Interviewer: The target is a thioredoxin family protein from Eubacterium.

Target sequence: MIKIIDCYTPWCVACKNTDVIMESIKDIYEKKVEIQKIDMDKHPEIAEKLGVRSVPAVFFIKNGEVQEAVYGVKLLEQYYEILEKLLVEENV

Starting antibody Fv, numbered sequentially along each chain: VH: EVQLVESGGVVVQPGGSLRLSCAASGFDFSKYKMSWVRQAPGKGLEWVSLIKKDGSEIYYADSVKGRFTISRDNSKNSLYLQMSSLRAEDTALYYCASSFYEPSGKKPILSVVWGKGTTVTVSS VL: DIQMTQSPSSLSASVGDRVTITCQASQVIDSFLNWYQQKPGKAPKLLIYDATRLATGVPSRFSGSGSGTDFTFTISSLQPEDIATYYCQQKYDTPYTFGPGTKVDIK

Computed backbone of the complex, before any changes:
């Protein structure tokens, strides 16, 4: 199970890109991924804890630890590569 | 084999009502969002409606909002479009469709499945 | 709603010609754009997704480019079987509007 923290604000135009991609990620991974969207305006304490300086920002959590972070506008393929890597148990 | 088959298209009077059906087979229907797309004779494609896999989110084109209702029955692998207050401009071939990404090596691949369509004619 | 336009509305070209169709969105849609081919009497077929990605089984003579608001679809060498109407569709926000279509014929 990979947890994704999707950091956004209501005024973030670029965050719409991430919203569209996250819908595709839900479809691809279904039960293997849990997506939690967090409004950084409402939760500045979480922004500070994760070190979020700008949105969109997406954090990938496995076993309670942040594994990867993605900032700004990205492509579906970039998210896909991260998740395929994290879902494969490789520690070499 | 993945297949979508629409049915229920007939000739109907303006102001009338009609229910279209779309039967799915060859895939797990309950996992996928479904859409209706229509095409008036000699015209282009028009997106009509979308329903997500559990029915939790539903969207409509402005031209049909308040008159059409999309629904699904996952136990019967069926998608529905209930149409009411029908107008001449609703005359069209109605397709059901599904789109989904699949894992494939280093990139996800989009697949789109269409039915053959069912014809609705609204004639005064 | 996001309005989609296509140019030209129709064209005729010879076998082997390069064909270019453009699609423009009324607002930025990043790369969330698909291209479909529809032959007479048939359901549409996905050719290009996410602006540039070739769908499974689609010949490499088809390609797409662009991002933002301006998109291009290209057939590098027109074949007789490519007679069809081509539609763009934005997948950025509902309603997922289509362009009006471009009819492609052989001279």
């Amino acid at each position: 199970m990979i947890k994704i923290i999707d950091c956004y604000t209501p005024w973030c135009v670029a965050c719409k890109n991430t919203d569209v991609i996250m819908e595709s990620i839900k479809d691809i991974y279904e039960k293997k991924v849990e997506i939690q969207k967090i409004d950084m305006d409402k939760h500045p304490e979480i922004a500070e804890k994760l070190g979020v300086r700008s949105v969109p920002a997406v954090f990938f959590i496995k076993n309670g630890e942040v594994q990867e972070a993605v900032y700004g506008v990205k492509l579906l393929e970039q998210y896909y590569e991260i998740l395929e890597k994290l879902l494969v148990e490789e520690n070499v | 084999e993945v297949q979508l088959v629409e049915s229920g298209g007939v000739v109907v009077q303006p102001g009338g009502s009609l229910r279209l059906s779309c039967a799915a087979s060859g895939f797990d229907f309950s996992k996928y969002k479904m859409s209706w797309v229509r095409q008036a004779p000699g015209k282009g494609l028009e997106w009509v409606s979308l329903i997500k896999k559990d029915g939790s989110e539903i969207y409509y084109a402005d031209s049909v909002k308040g008159r059409f209702t999309i629904s699904r029955d996952n136990s019967k692998n069926s998608l529905y479009l209930q149409m009411s207050s029908l107008r001449a401009e609703d005359t069209a071939l109605y397709y059901c469709a599904s789109s989904f990404y699949e894992p494939s090596g280093k990139k996800p691949i989009l697949s789109v499945v269409w039915g053959k369509g069912t014809t609705v004619t609204v004639s005064s | 709603d996001i309005q989609m336009t296509q140019s030209p509305s129709s064209l005729s070209a010879s076998v082997g010609d390069r064909v270019t169709i453009t699609c423009q969105a009324s607002q930025v849609i990043d790369s969330f754009l698909n291209w479909y081919q529809q032959k007479p009497g048939k359901a549409p077929k996905l050719l290009i997704y996410d602006a540039t990605r070739l769908a499974t089984g689609v010949p490499s003579r088809f390609s797409g480019s662009g991002s933002g608001t301006d998109f291009t679809f290209t057939i590098s060498s027109l074949q007789p079987e490519d007679i069809a109407t081509y539609y763009c569709q934005q997948k950025y926000d509902t309603p997922y509007t289509f362009g009006p279509g471009t009819k492609v014929d052989i001279k």

Designer: All structures and binding outcomes here are computed, not measured.

Interviewer: The first trial puts tyrosine in place of heavy-chain Lys106, which grazes the target's Tyr80 and Glu81, and tryptophan in place of light-chain Tyr92, which rests against its Lys16. What happens?

Designer: The pair is expected to hurt badly. No reliable binding arrangement emerges, and neither change can be blamed individually.

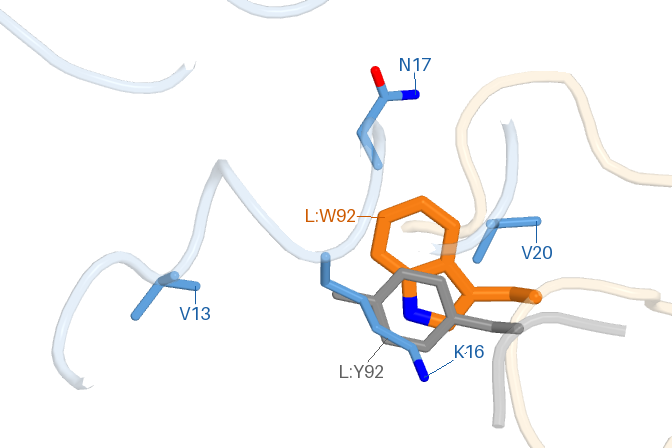
Light-chain tryptophan 92 near target Lys16, Asn17 and Val20, with the old side chain gray, the new orange and target residues blue. Each close-up shows one of several predicted models, with close polar atoms joined by dashes; the text goes by what most predictions agree on, which may be fewer bonds.

Interviewer: Heavy-chain Tyr101, in CDR-H3, lies against the target's Ser24, Ile28 and Leu76. What about methionine in its place?

Designer: That design is predicted to bind far more weakly, and its placement is uncertain. Staying hydrophobic is apparently not enough.

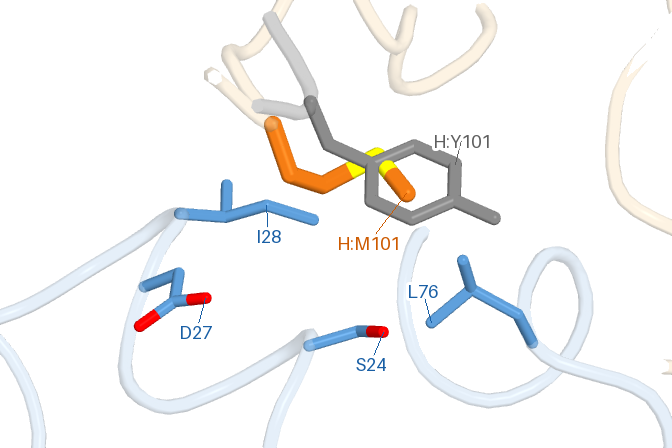
Heavy-chain methionine 101 with target Ser24, Asp27, Ile28 and Leu76.

Interviewer: And serine in place of that Tyr101?

Designer: It is expected to hurt greatly, again leaving no trustworthy complex. Serine is probably too short to cover that patch.

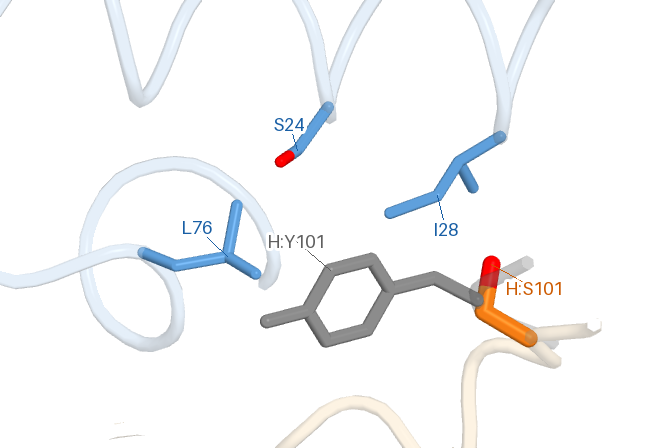
Heavy-chain serine 101, overlaid on the earlier pose, with target Ser24, Ile28 and Leu76.

Interviewer: What about tryptophan in place of heavy-chain Lys106, at the edge of the target's Tyr80 and Glu81?

Designer: Binding is predicted to be much weaker, with no dependable geometry. Both aromatics tried here remove a positive charge near a glutamate, which may matter.

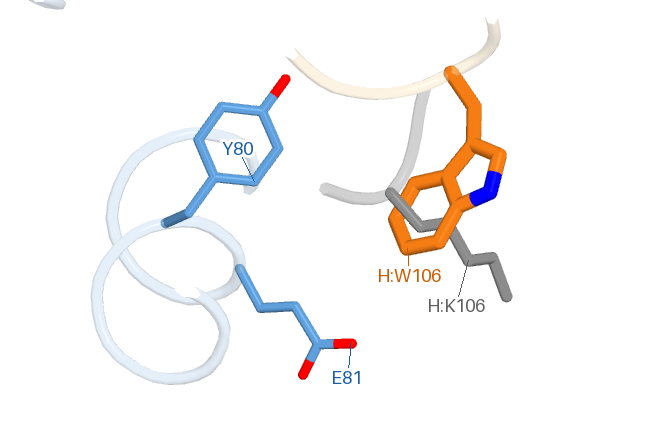
Heavy-chain tryptophan 106, overlaid on the earlier pose, with target Tyr80 and Glu81.

Interviewer: Suppose threonine goes in place of light-chain Tyr92, the CDR-L3 residue against the target's Lys16.

Designer: That is expected to hurt severely, and the complex is unresolved. A short, branched side chain probably cannot replace the ring's broad surface.

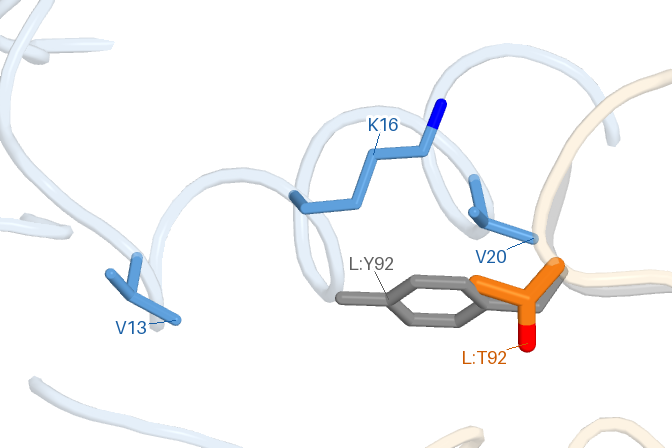
Light-chain threonine 92, overlaid on the earlier pose, with target Val13, Lys16 and Val20.

Interviewer: Heavy-chain Lys53, in CDR-H2, brushes the target's Lys26 and Glu30. How does glutamate fare in its place?

Designer: It is predicted to bind far more weakly, without a credible placement. The target's nearby Asp27 and Glu30 may repel the added acid.

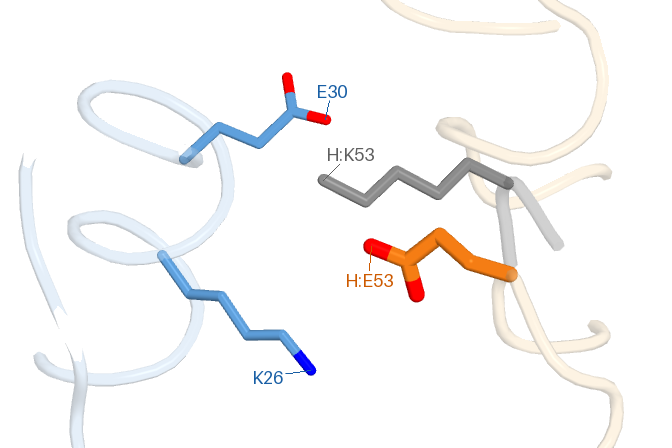
Heavy-chain glutamate 53 with target Lys26 and Glu30.

Interviewer: In light-chain CDR-L1, Asp30 hydrogen-bonds to the target's Asn17, while Ser31 has no lasting contact. What about asparagine in place of Asp30 and isoleucine in place of Ser31?

Designer: Together they are expected to hurt a great deal. No reliable complex forms to show why.

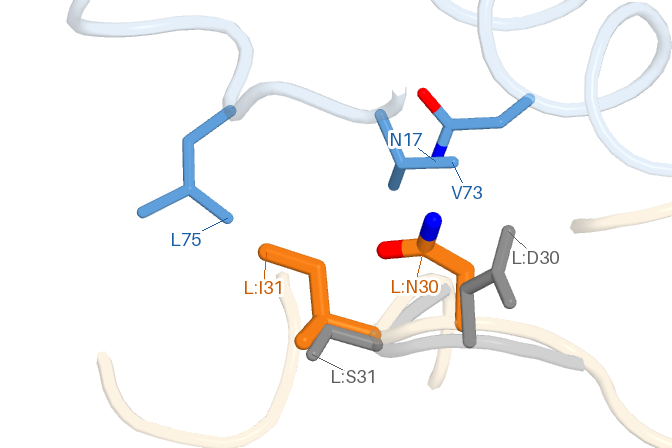
Light-chain asparagine 30 and isoleucine 31, overlaid on the earlier pose, with target Asn17, Val73 and Leu75.

Interviewer: Now pair asparagine in place of light-chain Asp30 with lysine in place of heavy-chain Phe100, which has no regular target contact.

Designer: This design is predicted to bind more tightly and becomes the incumbent. Light-chain Asn30 keeps the bond to the target's Asn17. Heavy-chain Lys100 lies against the target's Asp27 and hydrogen-bonds to its backbone, while heavy-chain Lys53 gains a salt bridge to that aspartate. Both changes make the binder more positive, which plausibly suits this acidic surface, but the credit cannot be divided.

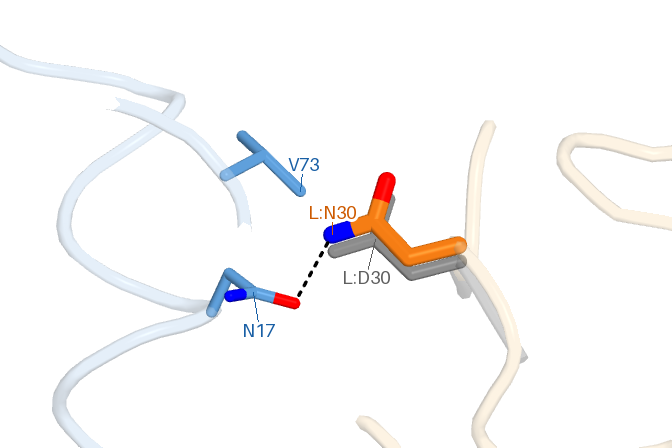
Light-chain asparagine 30 with target Asn17 and Val73.

Interviewer: Light-chain Ser31 now skims the target's Leu75. What does isoleucine in its place do?

Designer: It is expected to hurt, so the incumbent stays. The isoleucine does settle against that leucine, so the contacts leave the loss unexplained.

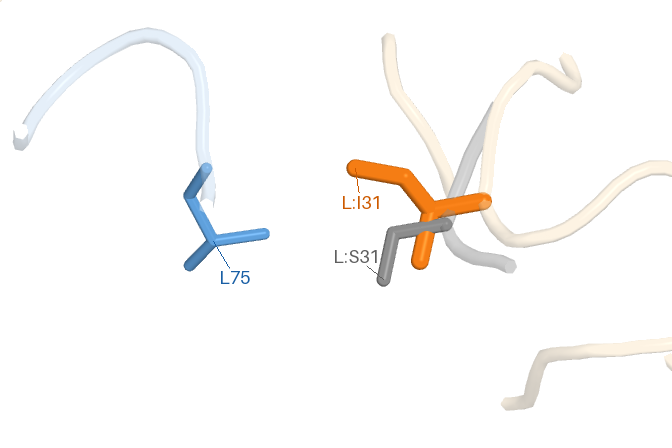
Light-chain isoleucine 31 with target Leu75.

Interviewer: What about lysine in place of heavy-chain Tyr101, still against the target's Ser24, Ile28 and Leu76?

Designer: That is expected to help, and it is carried forward. The binder shifts, with Lys101 lying along the target's Ile28 and hydrogen-bonding to its Tyr80. Heavy-chain Lys33 bridges to the target's Asp27, heavy-chain Lys53 switches to its Glu30, displacing heavy-chain Lys31, and heavy-chain Pro103 meets its Tyr29. Lysine offers a long hydrocarbon stem with a polar tip, which may explain the contrast with methionine and serine, though those were tried on the starting design.

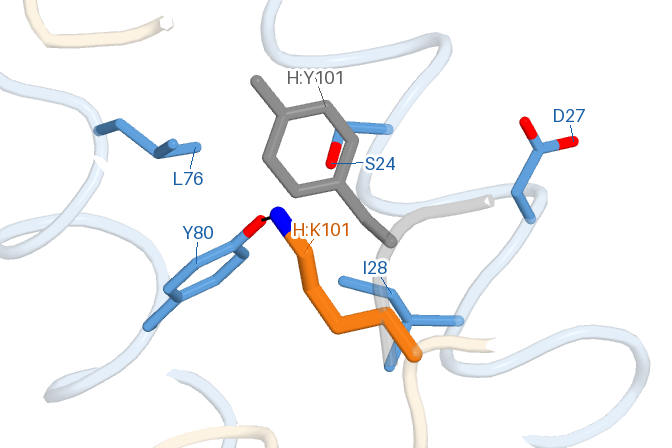
Heavy-chain lysine 101 with target Ser24, Asp27, Ile28, Leu76 and Tyr80.

Interviewer: Heavy-chain Pro108 nestles against the target's Ile28, Tyr80 and Glu84. Suppose leucine takes its place.

Designer: Much weaker binding is predicted. Leucine reaches the target's Ile28, Leu76 and Tyr80, but the binder moves and heavy-chain Lys101 loses both its contacts. Proline's rigidity probably holds CDR-H3 in shape.

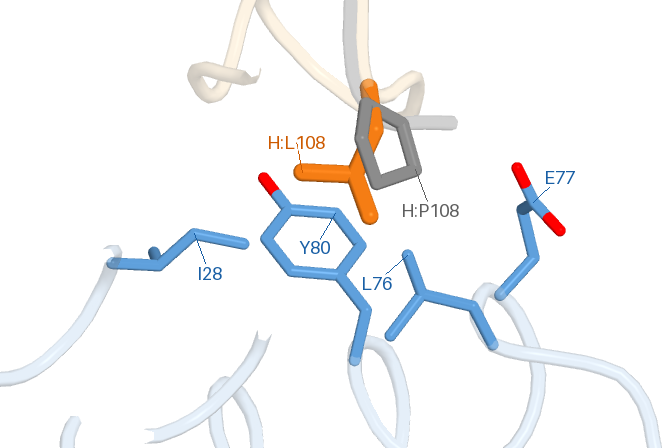
Heavy-chain leucine 108 with target Ile28, Leu76, Glu77 and Tyr80, the old binder overlaid on the new pose.

Interviewer: And lysine in place of heavy-chain Gly105, whose backbone hydrogen-bonds to the target's Glu84?

Designer: It is expected to hurt considerably. The lysine finds no stable partner, the binder shifts, and heavy-chain Lys101 loses its bond to the target's Tyr80. The loop may need glycine's backbone freedom.

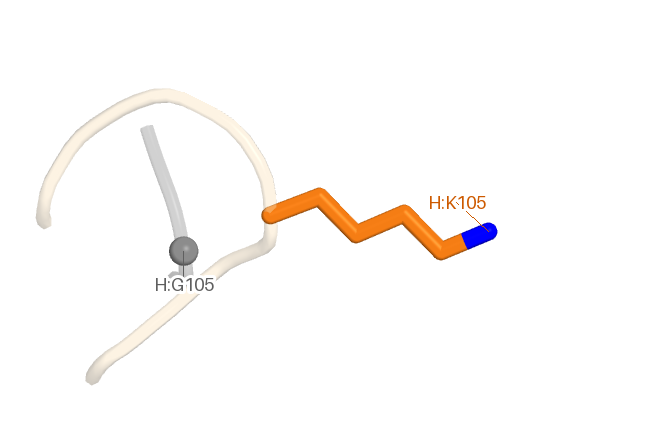
Heavy-chain lysine 105, the old binder overlaid on the new pose, with no target residue close enough to draw.

Interviewer: Take valine in place of heavy-chain Lys101, which contacts the target's Ile28 and Tyr80, with lysine in place of heavy-chain Ser104, which grazes its Glu84.

Designer: The combination is predicted to bind far more weakly. In a shifted complex, valine meets the target's Ser24 and Ile28 and makes a backbone bond to its Asp27, while the new lysine only brushes its Tyr80. The loop's backbone bonds to the target's Glu84 disappear, as does the bond to Tyr80. Either change could be responsible.

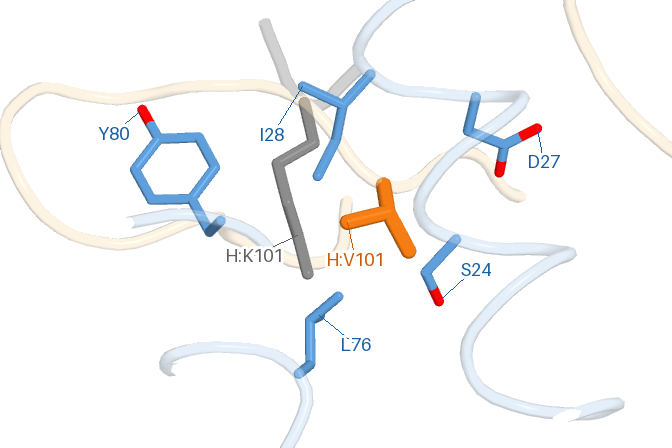
Heavy-chain valine 101 with target Ser24, Asp27, Ile28, Leu76 and Tyr80.

Interviewer: What about proline in place of heavy-chain Glu102 and lysine in place of light-chain Ser31? The originals lightly touch the target's Ile28 and Leu75, respectively.

Designer: They are expected to hurt badly, leaving the binding geometry uncertain. Proline might distort the loop, or lysine might suit the leucine poorly.

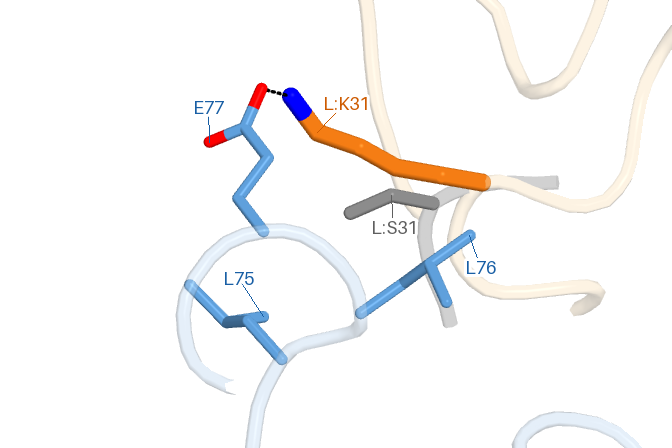
Light-chain lysine 31 with target Leu75, Leu76 and Glu77.

Interviewer: Light-chain Asn30 now touches the target's Leu75 and hydrogen-bonds to its Asn17 and the backbone of its Lys74 and Leu76. How does tyrosine do in its place?

Designer: Binding is predicted to weaken sharply. The ring leans on the target's Asn17 and Val73 but makes none of those bonds. A compact polar group seems to fit better.

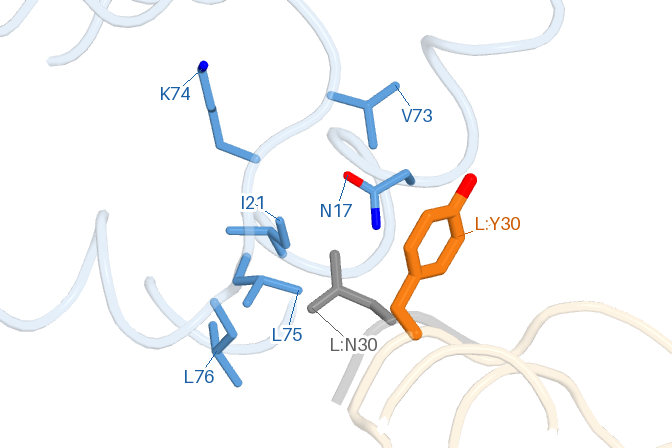
Light-chain tyrosine 30 with target Asn17, Ile21, Val73, Lys74, Leu75 and Leu76.

Interviewer: And glutamine in place of light-chain Tyr92, which now covers the target's Lys16, Asn17 and Val20 and bonds to that asparagine's backbone?

Designer: That is expected to hurt greatly. Glutamine only skims the three residues, and the binder shifts. With the threonine and tryptophan trials, this suggests tyrosine's particular shape and hydroxyl matter, though tryptophan was never tried alone.

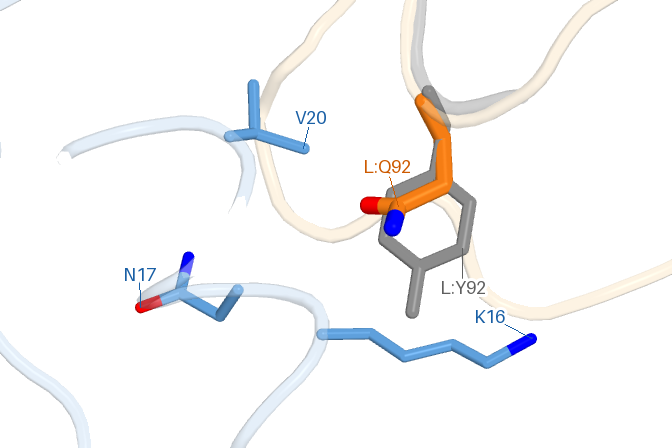
Light-chain glutamine 92 with target Lys16, Asn17 and Val20, the old binder overlaid on the new pose.

Interviewer: Consider glutamate in place of heavy-chain Lys33, salt-bridged to the target's Asp27, with phenylalanine in place of heavy-chain Pro108, against its Ile28, Tyr80 and Glu84.

Designer: The design is predicted to bind much more weakly, with no convincing complex. Charge repulsion and a disturbed loop are both plausible causes.

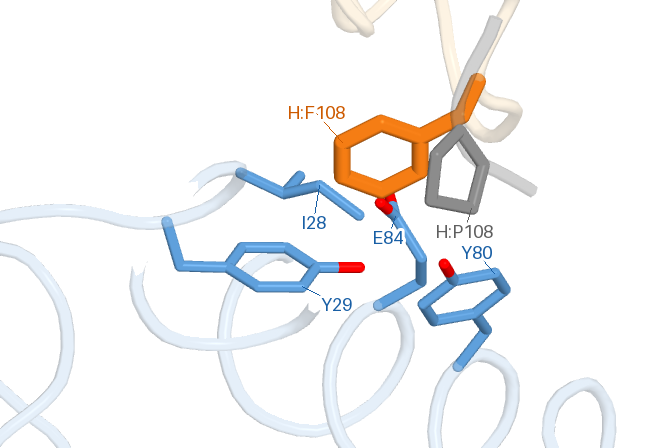
Heavy-chain phenylalanine 108, overlaid on the earlier pose, with target Ile28, Tyr29, Tyr80 and Glu84.

Interviewer: Light-chain Ser31 still just grazes the target's Leu75. What does isoleucine in its place do on this incumbent?

Designer: Here it is expected to help, and it is kept. Isoleucine contacts the target's Leu75, Leu76 and Glu77. Light-chain Ser67 also reaches that Leu75, while light-chain Asp50 loses contact with Leu76. The only sequence difference from isoleucine's earlier solo trial is heavy-chain Lys101, so the accompanying shift probably brings this hydrophobic patch within reach.

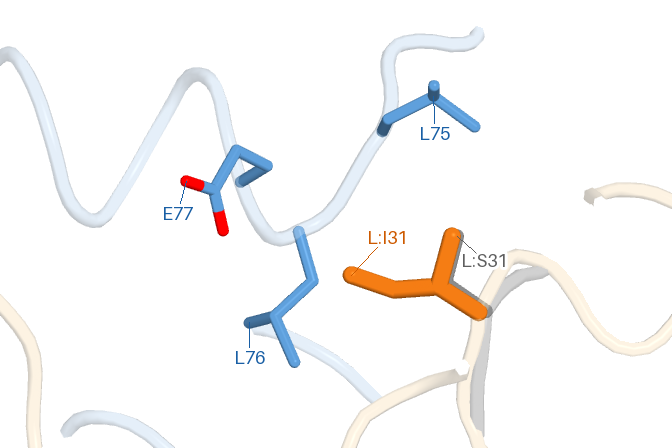
Light-chain isoleucine 31 with target Leu75, Leu76 and Glu77.

Interviewer: Which design is best overall?

Designer: This one, carrying heavy-chain Lys100 and Lys101 and light-chain Asn30 and Ile31. It is predicted to bind far more tightly than the start, with a confidently modelled interface.

Final sequence: VH: EVQLVESGGVVVQPGGSLRLSCAASGFDFSKYKMSWVRQAPGKGLEWVSLIKKDGSEIYYADSVKGRFTISRDNSKNSLYLQMSSLRAEDTALYYCASSKKEPSGKKPILSVVWGKGTTVTVSS VL: DIQMTQSPSSLSASVGDRVTITCQASQVINIFLNWYQQKPGKAPKLLIYDATRLATGVPSRFSGSGSGTDFTFTISSLQPEDIATYYCQQKYDTPYTFGPGTKVDIK

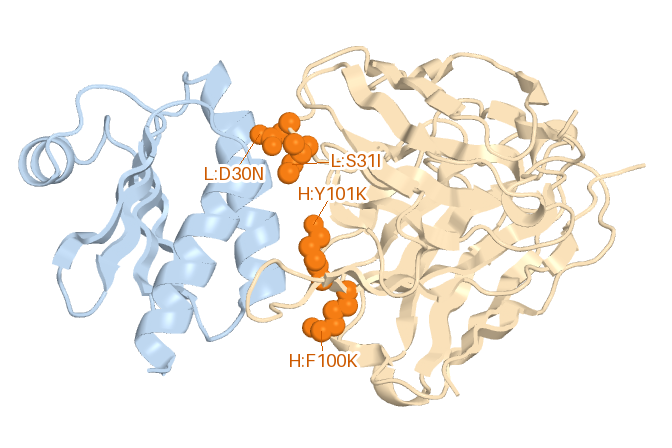
The final complex, target pale blue and binder pale orange, with side chains that differ from the start as orange spheres.

Interviewer: So what does this target want from a binder?

Designer: The predictions favor positive charge facing its acids: heavy-chain Lys33 at the target's Asp27, heavy-chain Lys53 and Lys100 at its Glu30, and heavy-chain Lys107 at its Glu77. Around its Ile28 and Tyr80, they favor a long side chain with a bonding tip at heavy-chain 101 and proline at 108, with Gly105 retained in the loop.

On the light chain, they favor a small hydrogen-bonding residue at 30, tyrosine at 92 over the target's Lys16, Asn17 and Val20, and Phe32 against its Val20 and Ile21. Isoleucine at 31 suits the target's Leu75 and Leu76, but only with heavy-chain Lys101 present.

They disfavor acids facing the target's Asp27 and Glu30, aromatics at heavy-chain 106 or light-chain 30, and new contacts gained at the cost of CDR-H3's fit.